# Editing a nanobody against a Chloroflexota CHAT domain-containing protein

Target, from a CHAT domain-containing protein of a Chloroflexota bacterium: MTGRFDDTLIIISGCQSLNTLDLAQAFVERGASAVVGWDDWVDLTHNDKATLYLLFALSVERLTIKEAVEETMAQIGPDPTYKSVLTYYPPERGNETLWTISP

Starting nanobody (VHH): QVQLVESGGGLVQAGGSLRLSCAASGRTISDYVMAWFRQAPGKEREFVAAVVSGGFSLYADSVKGRFTISRDNAKNTVFLQMNSLKPEDTAVYYCAAIPMIFDFSSGSGPFYWGQGTQVTVSS

Folding the sequences together gives this model.
């Protein structure tokens, strides 16, 4: 089994010129278990809101990655400029929560 | 790694105010979401407030309208202004720095935590 991950969730934040999918794949190749990010360009202000709603969903509501992304998108919607949506990668990690990892 | 030290806790009568401070060192807070959590005896640590570098903030419903989180990136410091305090606000308050990369293998979750400051609100 290659790619044994260290149970790392990466949240991509900020307005970037880089392709978000390429960045997500690079993180997973370096051992990340999952990545949450935008499928296209995003405004900084919109990403800031998404980051807080996502952290609240994951940490306070104890939702899965999939549920937290869906709740975040329900609260703030796609980016108003680029129409990008928040998503996660890889798809098979969607049912994981922060609580699957002991302190 | 970032180190966080809280201060400003203490004993206050209901209806009073306190201002907590969180001084960061080792890294600039500009790259982190900064937050406050609290833990009352026998309860799990709960979210209080968070603020991103750009100033957008989010609050737990129980403190909304009474507490204000702020950050001063130049001073590498985060604040929690707590007004209209109630006995149920009694807890140890923890400052947290939340990186954009969460490493859950560390055993403490993805957050960098301070050691906490006690807030006690008497009737």
């Amino acid at each position: 089994m290659t790619g044994r991950f260290d149970d790392t969730l990466i949240i991509i934040s900020g307005c970037q010129s880089l392709n978000t999918l390429d960045l997500a794949q690079a993180f997973v190749e370096r051992g990340a278990s999952a990545v949450v990010g935008w499928d296209d360009w995003v405004d900084l202000t919109h990403n800031d809101k998404a980051t807080l709603y996502l952290l609240f969903a994951l940490s306070v509501e104890r939702l899965t990655i999939k549920e937290a992304v869906e709740e975040t998108m329900a609260q703030i919607g796609p980016d108003p400029t680029y129409k990008s949506v928040l998503t996660y990668y890889p798809p098979e990690r969607g049912n994981e929560t922060l609580w699957t990892i002991s302190p | 790694q970032v180190q966080l030290v809280e201060s400003g806790g203490g004993l206050v009568q209901a209806g009073g105010s306190l201002r907590l401070s969180c001084a960061a060192s080792g890294r600039t807070i500009s790259d982190y979401v900064m937050a406050w959590f609290r833990q009352a005896p026998g309860k799990e640590r709960e979210f209080v407030a968070a603020v991103v570098s750009g100033g957008f903030s989010l609050y737990a419903d129980s403190v909304k309208g009474r507490f204000t989180i702020s950050r001063d990136n130049a001073k590498n410091t985060v604040f929690l202004q707590m007004n209209s305090l109630k006995p149920e606000d009694t807890a140890v308050y923890y400052c947290a720095a939340i990186p954009m990369i969460f490493d859950f293998s560390s055993g403490s979750g993805p957050f960098y935590w301070g050691q906490g400051t006690q807030v006690t609100v008497s009737s």

The site combined a helical face of the target, from Thr45 to Val60, with a strand from Leu9 to Ile11 and loops around Asp7 and Leu98. In the starting model, the binder's CDR1, CDR2 and framework Phe47 covered the helix around target Leu52, Leu55 and Phe56. CDR3 ran alongside the strand, with binder Met100, Phe102 and Phe104 making backbone hydrogen bonds to target Ile11, Leu9 and Asp7, respectively.

Nothing here was measured: the structures were predicted, and each effect came from comparing how the modelled interfaces were rated. Every step was judged against the working design, the best one up to that point. Numbering is sequential along each chain and follows no antibody scheme.

## Step 1: F104Q and S105G

This CDR3 pair is expected to make little difference. Binder Phe104 had rested against target Asp7, Leu9, Leu98 and Ile101, and binder Ser105 against target Asp6. Neither replacement kept a steady contact, and the binder shifted position. The contacts did not explain why this cost so little. The starting sequence remained the working design.

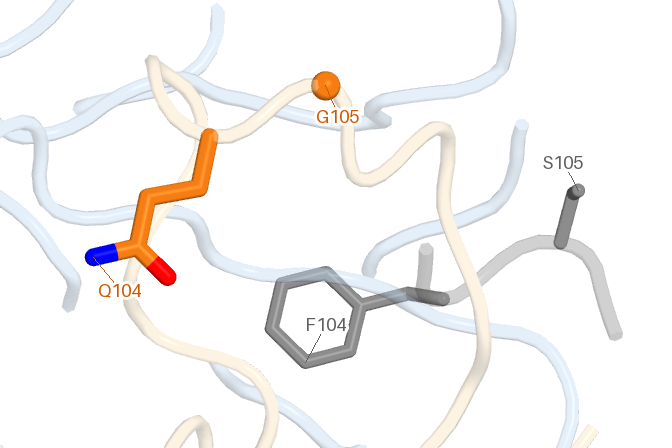
F104Q and S105G, with the old binder laid onto the new pose, old side chains gray and new ones orange; target residues, blue elsewhere, are too distant to appear. Throughout, dashed lines are the polar contacts of just the one model drawn; the discussion ignores those that don't recur across predictions.

## Step 2: F56Y and L58Y

Together, these CDR2 edits are expected to hurt, and they were dropped. Binder Phe56 had lain against target Lys49, Leu52 and Tyr53, with binder Leu58 also touching Leu52. The variant could not be placed reliably on the target. Added hydroxyls or bulk may have suited this largely nonpolar patch poorly.

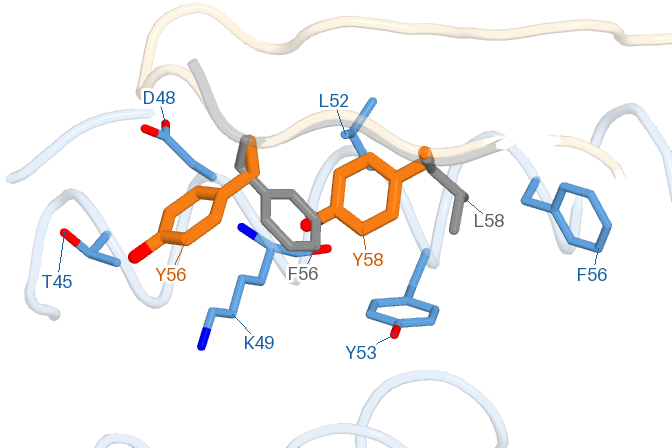
F56Y and L58Y laid onto the earlier pose, near target Lys49, Leu52, Tyr53 and Phe56.

## Step 3: G54D

G54D is expected to hurt. Gly54 in CDR2 had only grazed target Asp48, and with aspartate there the binding arrangement became uncertain. Repulsion between the two carboxylates was a plausible cause, as was the loss of glycine's backbone freedom. The glycine stayed.

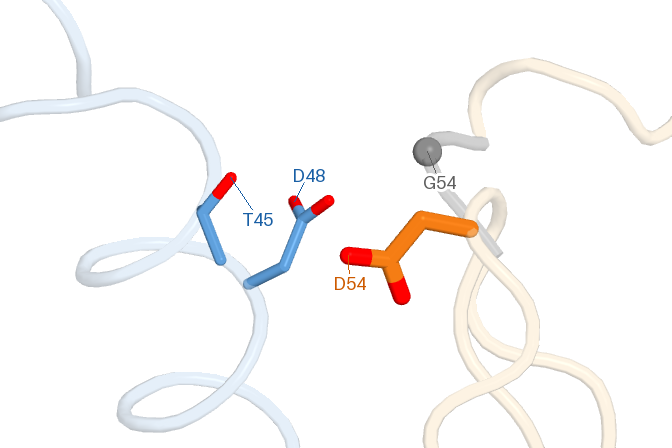
G54D beside target Thr45 and Asp48.

## Step 4: F102E and F104H

These CDR3 edits are expected to hurt, so neither was kept. Binder Phe102 had nestled against target Leu9, Ile11 and Leu55, while binder Phe104 reached target Leu98 and Ile101. No dependable pose emerged afterwards. Burying glutamate among aliphatic side chains would be costly, though its effect was not separated from the histidine's.

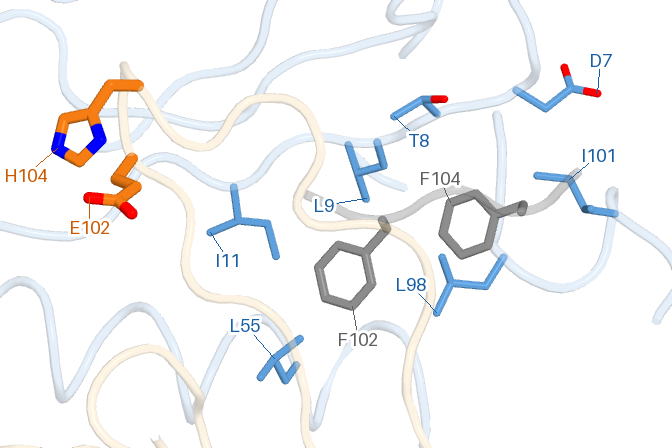
F102E and F104H laid onto the earlier pose, with target Asp7, Leu9, Ile11, Leu55 and Leu98.

## Step 5: I98Q and F104K

This pair is expected to help greatly, and it entered the working design. Binder Gln98 preserved isoleucine's contact with target Leu55 and added a hydrogen bond to target Ser59. Binder Lys104 kept the backbone pairing with target Asp7, but traded phenylalanine's hydrophobic contacts for hydrogen bonds to the backbone of target Trp99 and Ile101.

Elsewhere, binder Pro110 gained contact with target Ser59, and binder Phe102 lost its packing against target Leu9. Both new side chains plausibly satisfied polar groups at the edge of the site, but neither could be credited alone.

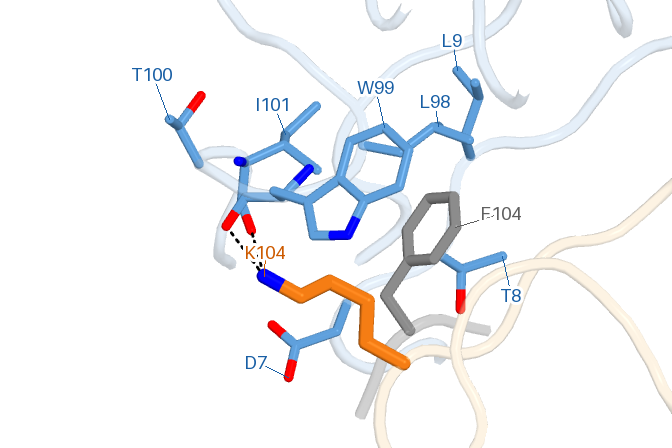
F104K with target Asp7, Leu9, Leu98, Trp99 and Ile101.

## Step 6: A50K and D103S

The combination is expected to hurt badly and was discarded. Binder Ala50 had just brushed target Leu52, and binder Asp103 had sat at the fringe of target Asp6, Asp7 and Thr8. Those faint contacts said little about why the variant lacked a credible pose. One possibility was that a long, charged lysine could not fit beside the leucine.

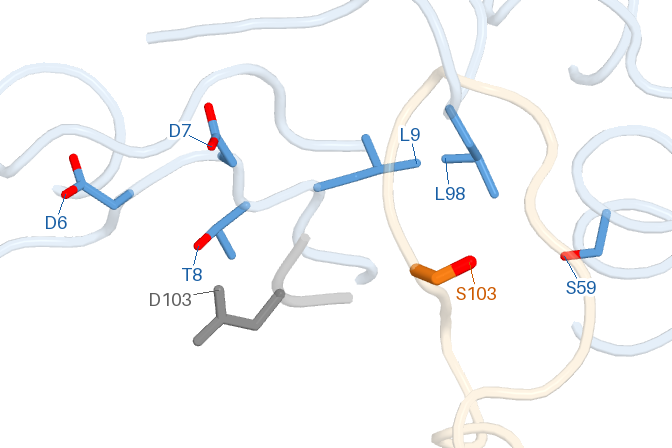
D103S laid onto the earlier pose, near target Asp6, Asp7 and Thr8.

## Step 7: I101E and P110V

Made together, these edits are expected to hurt severely. Binder Ile101 had leaned on target Ile10, and binder Pro110 on target Ser59, Leu98 and Trp99. The variant's position was unresolved. Glutamate may have disrupted a nonpolar strand contact, or losing proline may have loosened CDR3. Both edits were dropped.

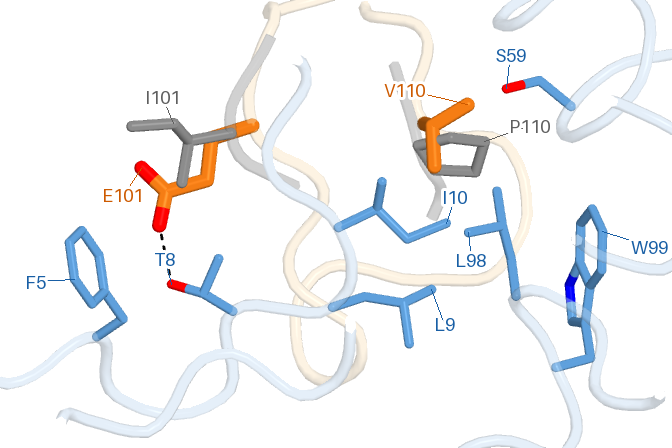
I101E and P110V with target Ile10, Ser59, Leu98 and Trp99.

## Step 8: I101V

Little change is expected from I101V. Valine, also nonpolar and beta-branched, maintained the contact with target Ile10. Binder Met100 gained contact with target Leu55, while binder Lys104 lost its hydrogen bonds to target Trp99 and Ile101. With no net advantage, the working design kept isoleucine.

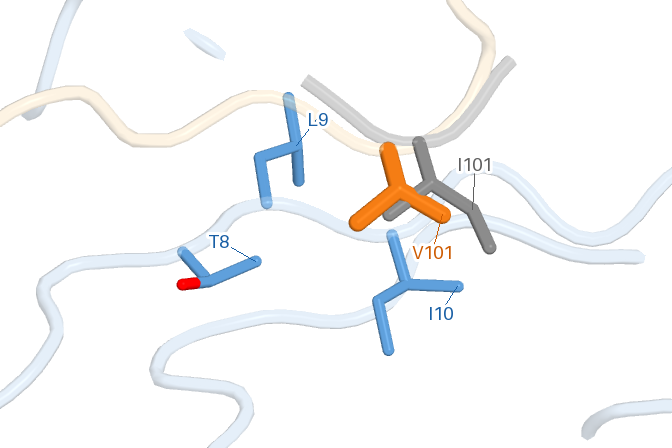
I101V beside target Thr8, Leu9 and Ile10.

## Step 9: Q98I and P110K

This pair is expected to hurt considerably and was not adopted. It removed the binder glutamine that bonded to target Ser59 and the proline that sat against target Ser59, Leu98 and Trp99, leaving no trustworthy pose. The starting design had accommodated Ile98, which cast some suspicion on Lys110 without isolating it.

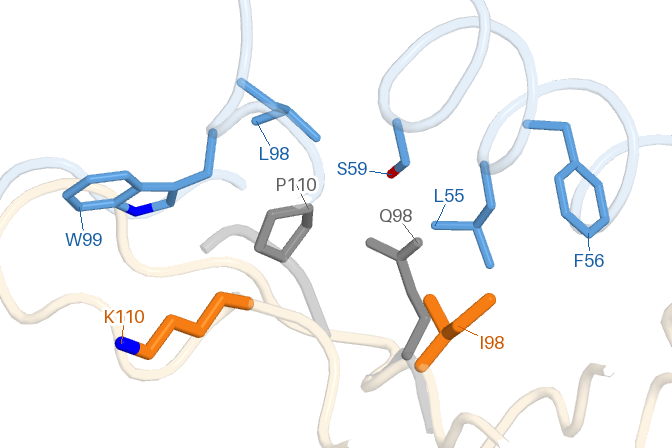
Q98I and P110K with target Leu55, Ser59, Leu98 and Trp99.

## Step 10: M100L and F102Y

These edits are expected to help, and both were carried forward. Binder Leu100 retained the backbone bond to target Ile11 but gave up methionine's contact with target Thr51. Binder Tyr102, like the phenylalanine, paired with the backbone of target Leu9 and touched target Leu98. It also packed against Leu9 and hydrogen-bonded to the Leu98 backbone, while binder Lys104 gained packing against target Ile101.

Tyrosine's hydroxyl may have added a polar anchor without sacrificing the ring, although the two edits were not tested separately.

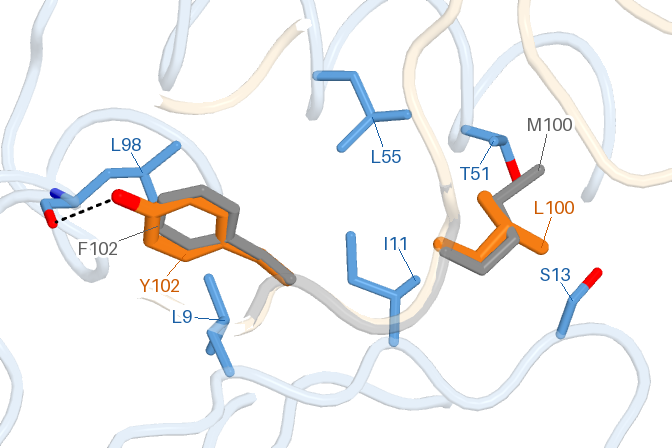
M100L and F102Y with target Leu9, Ile11, Thr51, Leu55 and Leu98.

## Step 11: I101V

In the updated working design, I101V is expected to neither help nor hurt. Valine met target Ile10 just as isoleucine had, suggesting that the extra carbon contributed little. The edit was not retained.

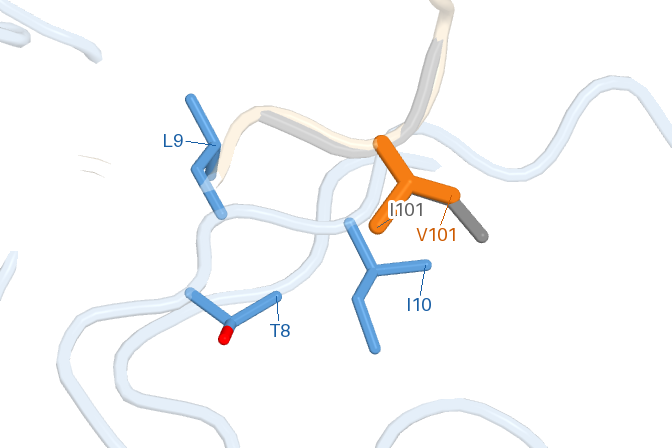
I101V next to target Thr8, Leu9 and Ile10.

## Step 12: I101D

Aspartate at this position is expected to hurt a great deal. It lost the packing against target Ile10 and only skimmed target Thr8 and Leu9. Binder Tyr102 and Lys104 also stopped packing against target Leu9 and Asp7, respectively. Since valine had been tolerated, the likely problem was aspartate's charge or its low strand propensity. Isoleucine stayed.

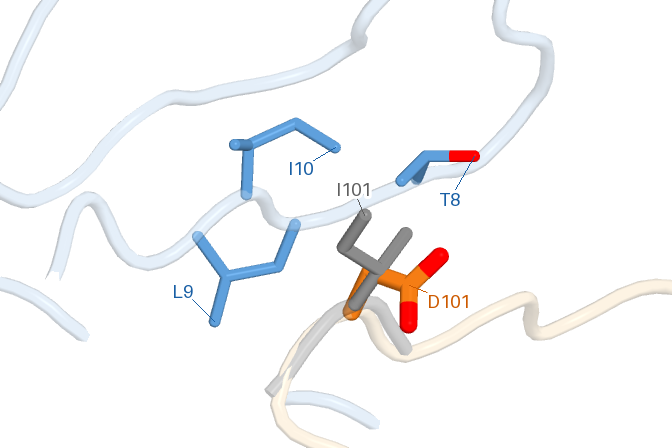
I101D with target Thr8, Leu9 and Ile10.

## Step 13: V33W

This CDR1 edit is expected to help, and it joined the working design. Binder Val33 had packed only against target Leu55. Tryptophan spread across target Thr51, Leu55 and Phe56 and hydrogen-bonded to the backbone of target Leu52. The indole apparently filled space along the helix that valine could not reach.

CDR2 adjusted too. Binder Val52 picked up target Thr51, binder Phe56 exchanged target Leu52 and Tyr53 for Thr45 and Asp48, and binder Leu58 lost target Tyr53.

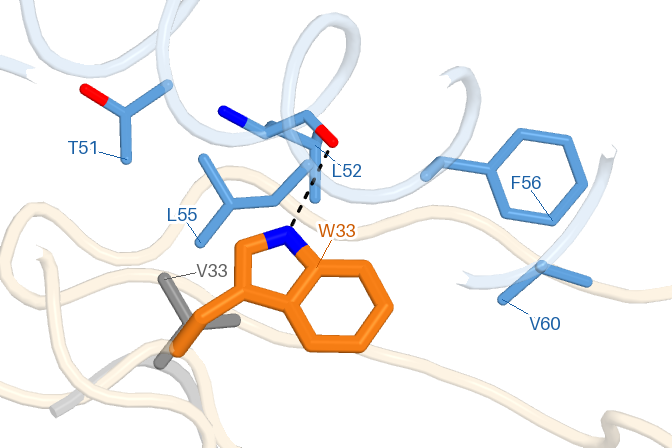
V33W with target Thr51, Leu52, Leu55 and Phe56.

## Step 14: L58F and L100H

The two edits are expected to hurt sharply, and neither was kept. Binder Leu58 had fitted against target Leu52 and Phe56, while binder Leu100 by now made only glancing contact with target Ile10, Ile11, Thr51 and Leu55. The variant had no well-defined placement. Phenylalanine may have crowded the helix, or histidine may have been too polar for its surroundings.

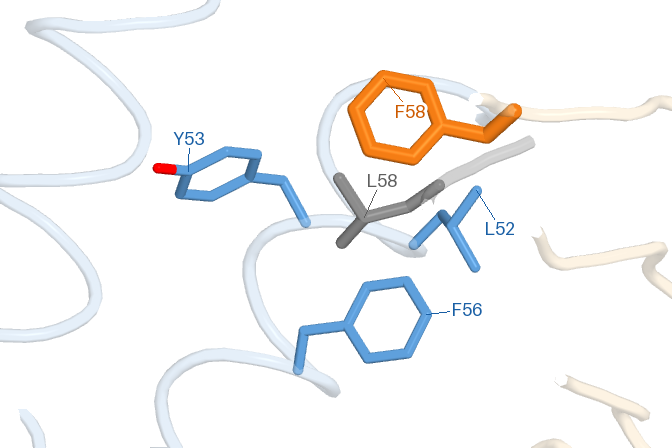
L58F near target Leu52, Tyr53 and Phe56.

## Step 15: L100A and Y102L

Shrinking both side chains is expected to hurt substantially. Binder Ala100 stayed loosely near target Ile10 and Ile11 but no longer reached Thr51 or Leu55. Binder Leu102 touched target Leu9 and Leu98 and paired with the Leu9 backbone, yet lacked tyrosine's hydrogen bond to Leu98.

Binder Trp33 and Lys104 lost their bonds to target Leu52 and Trp99, respectively, although Lys104 gained packing against target Asp7. The smaller residues may thus have unsettled several polar anchors. The pair was discarded.

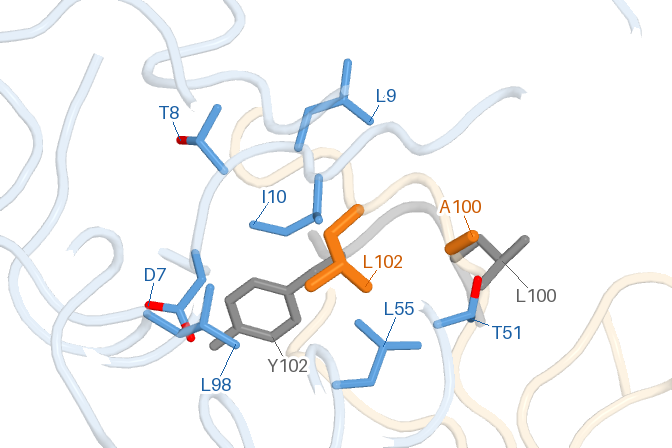
L100A and Y102L with target Leu9, Ile10, Thr51, Leu55 and Leu98.

## Step 16: A50L and F111S

These edits are expected to hurt heavily and were set aside. Binder Ala50 had been just within reach of target Leu52, and binder Phe111 had rested on target Ser59. The prediction gave no convincing pose for the variant. As with lysine earlier, a larger residue at position 50 may not have fitted, but losing the Phe111 ring was also a possible cause.

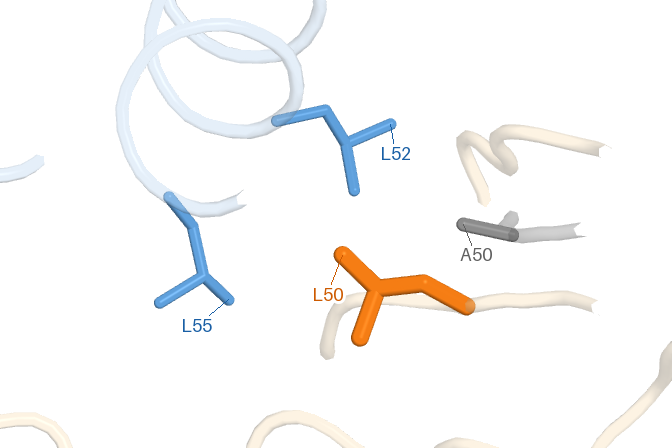
A50L beside target Leu52 and Leu55.

## Step 17: I101V

With Trp33 present, no appreciable effect is expected from I101V. Binder Ile101 now lay against target Leu9, whereas valine contacted target Ile10. Either seemed to provide adequate nonpolar contact with the strand, and the working design was unchanged.

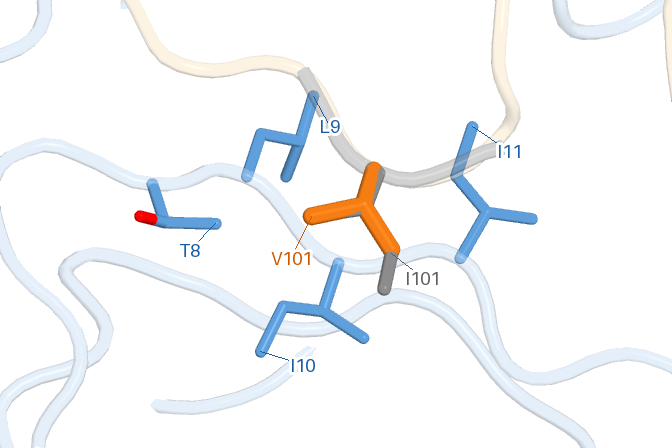
I101V with target Thr8, Leu9, Ile10 and Ile11.

## The final design and what the target wants

The best design overall came from step 13: QVQLVESGGGLVQAGGSLRLSCAASGRTISDYWMAWFRQAPGKEREFVAAVVSGGFSLYADSVKGRFTISRDNAKNTVFLQMNSLKPEDTAVYYCAAQPLIYDKSSGSGPFYWGQGTQVTVSS

It carried V33W, I98Q, M100L, F102Y and F104K. Together these are expected to help greatly relative to the start, and the interface was predicted with confidence.

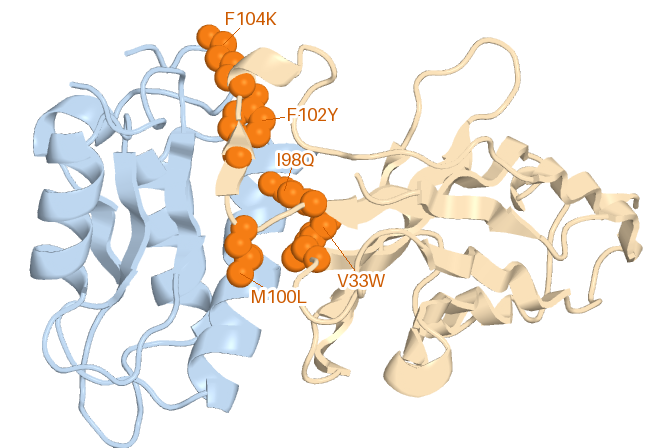
The final complex, with the target pale blue, the binder pale orange and side chains that differ from the start as orange spheres.

On the helix, the predictions favored broad nonpolar coverage with well-placed hydrogen bonds. Tryptophan at binder position 33 was the only gain traced to a single edit. Around it, binder Val52 and Leu58 covered target Leu52, and framework Phe37 and Phe47 met target Val60. Binder Gln98 bonded to target Ser59, which binder Pro110 and Phe111 also contacted.

Along the strand and loops, they favored isoleucine or valine at binder position 101, and side chains able to donate hydrogen bonds to the target backbone from Leu98 to Ile101. Binder Tyr102 and Lys104 filled that role, although they arrived with Leu100 and Gln98, respectively, and shared the credit.

The clearest things to avoid were aspartate at binder position 101 and at position 54, where glycine's backbone ended up bonded to target Asp48. Paired edits gave less specific warnings against enlarging binder Ala50, putting an aromatic ring at 58, replacing Pro110 or Phe111, and removing the ring at 102.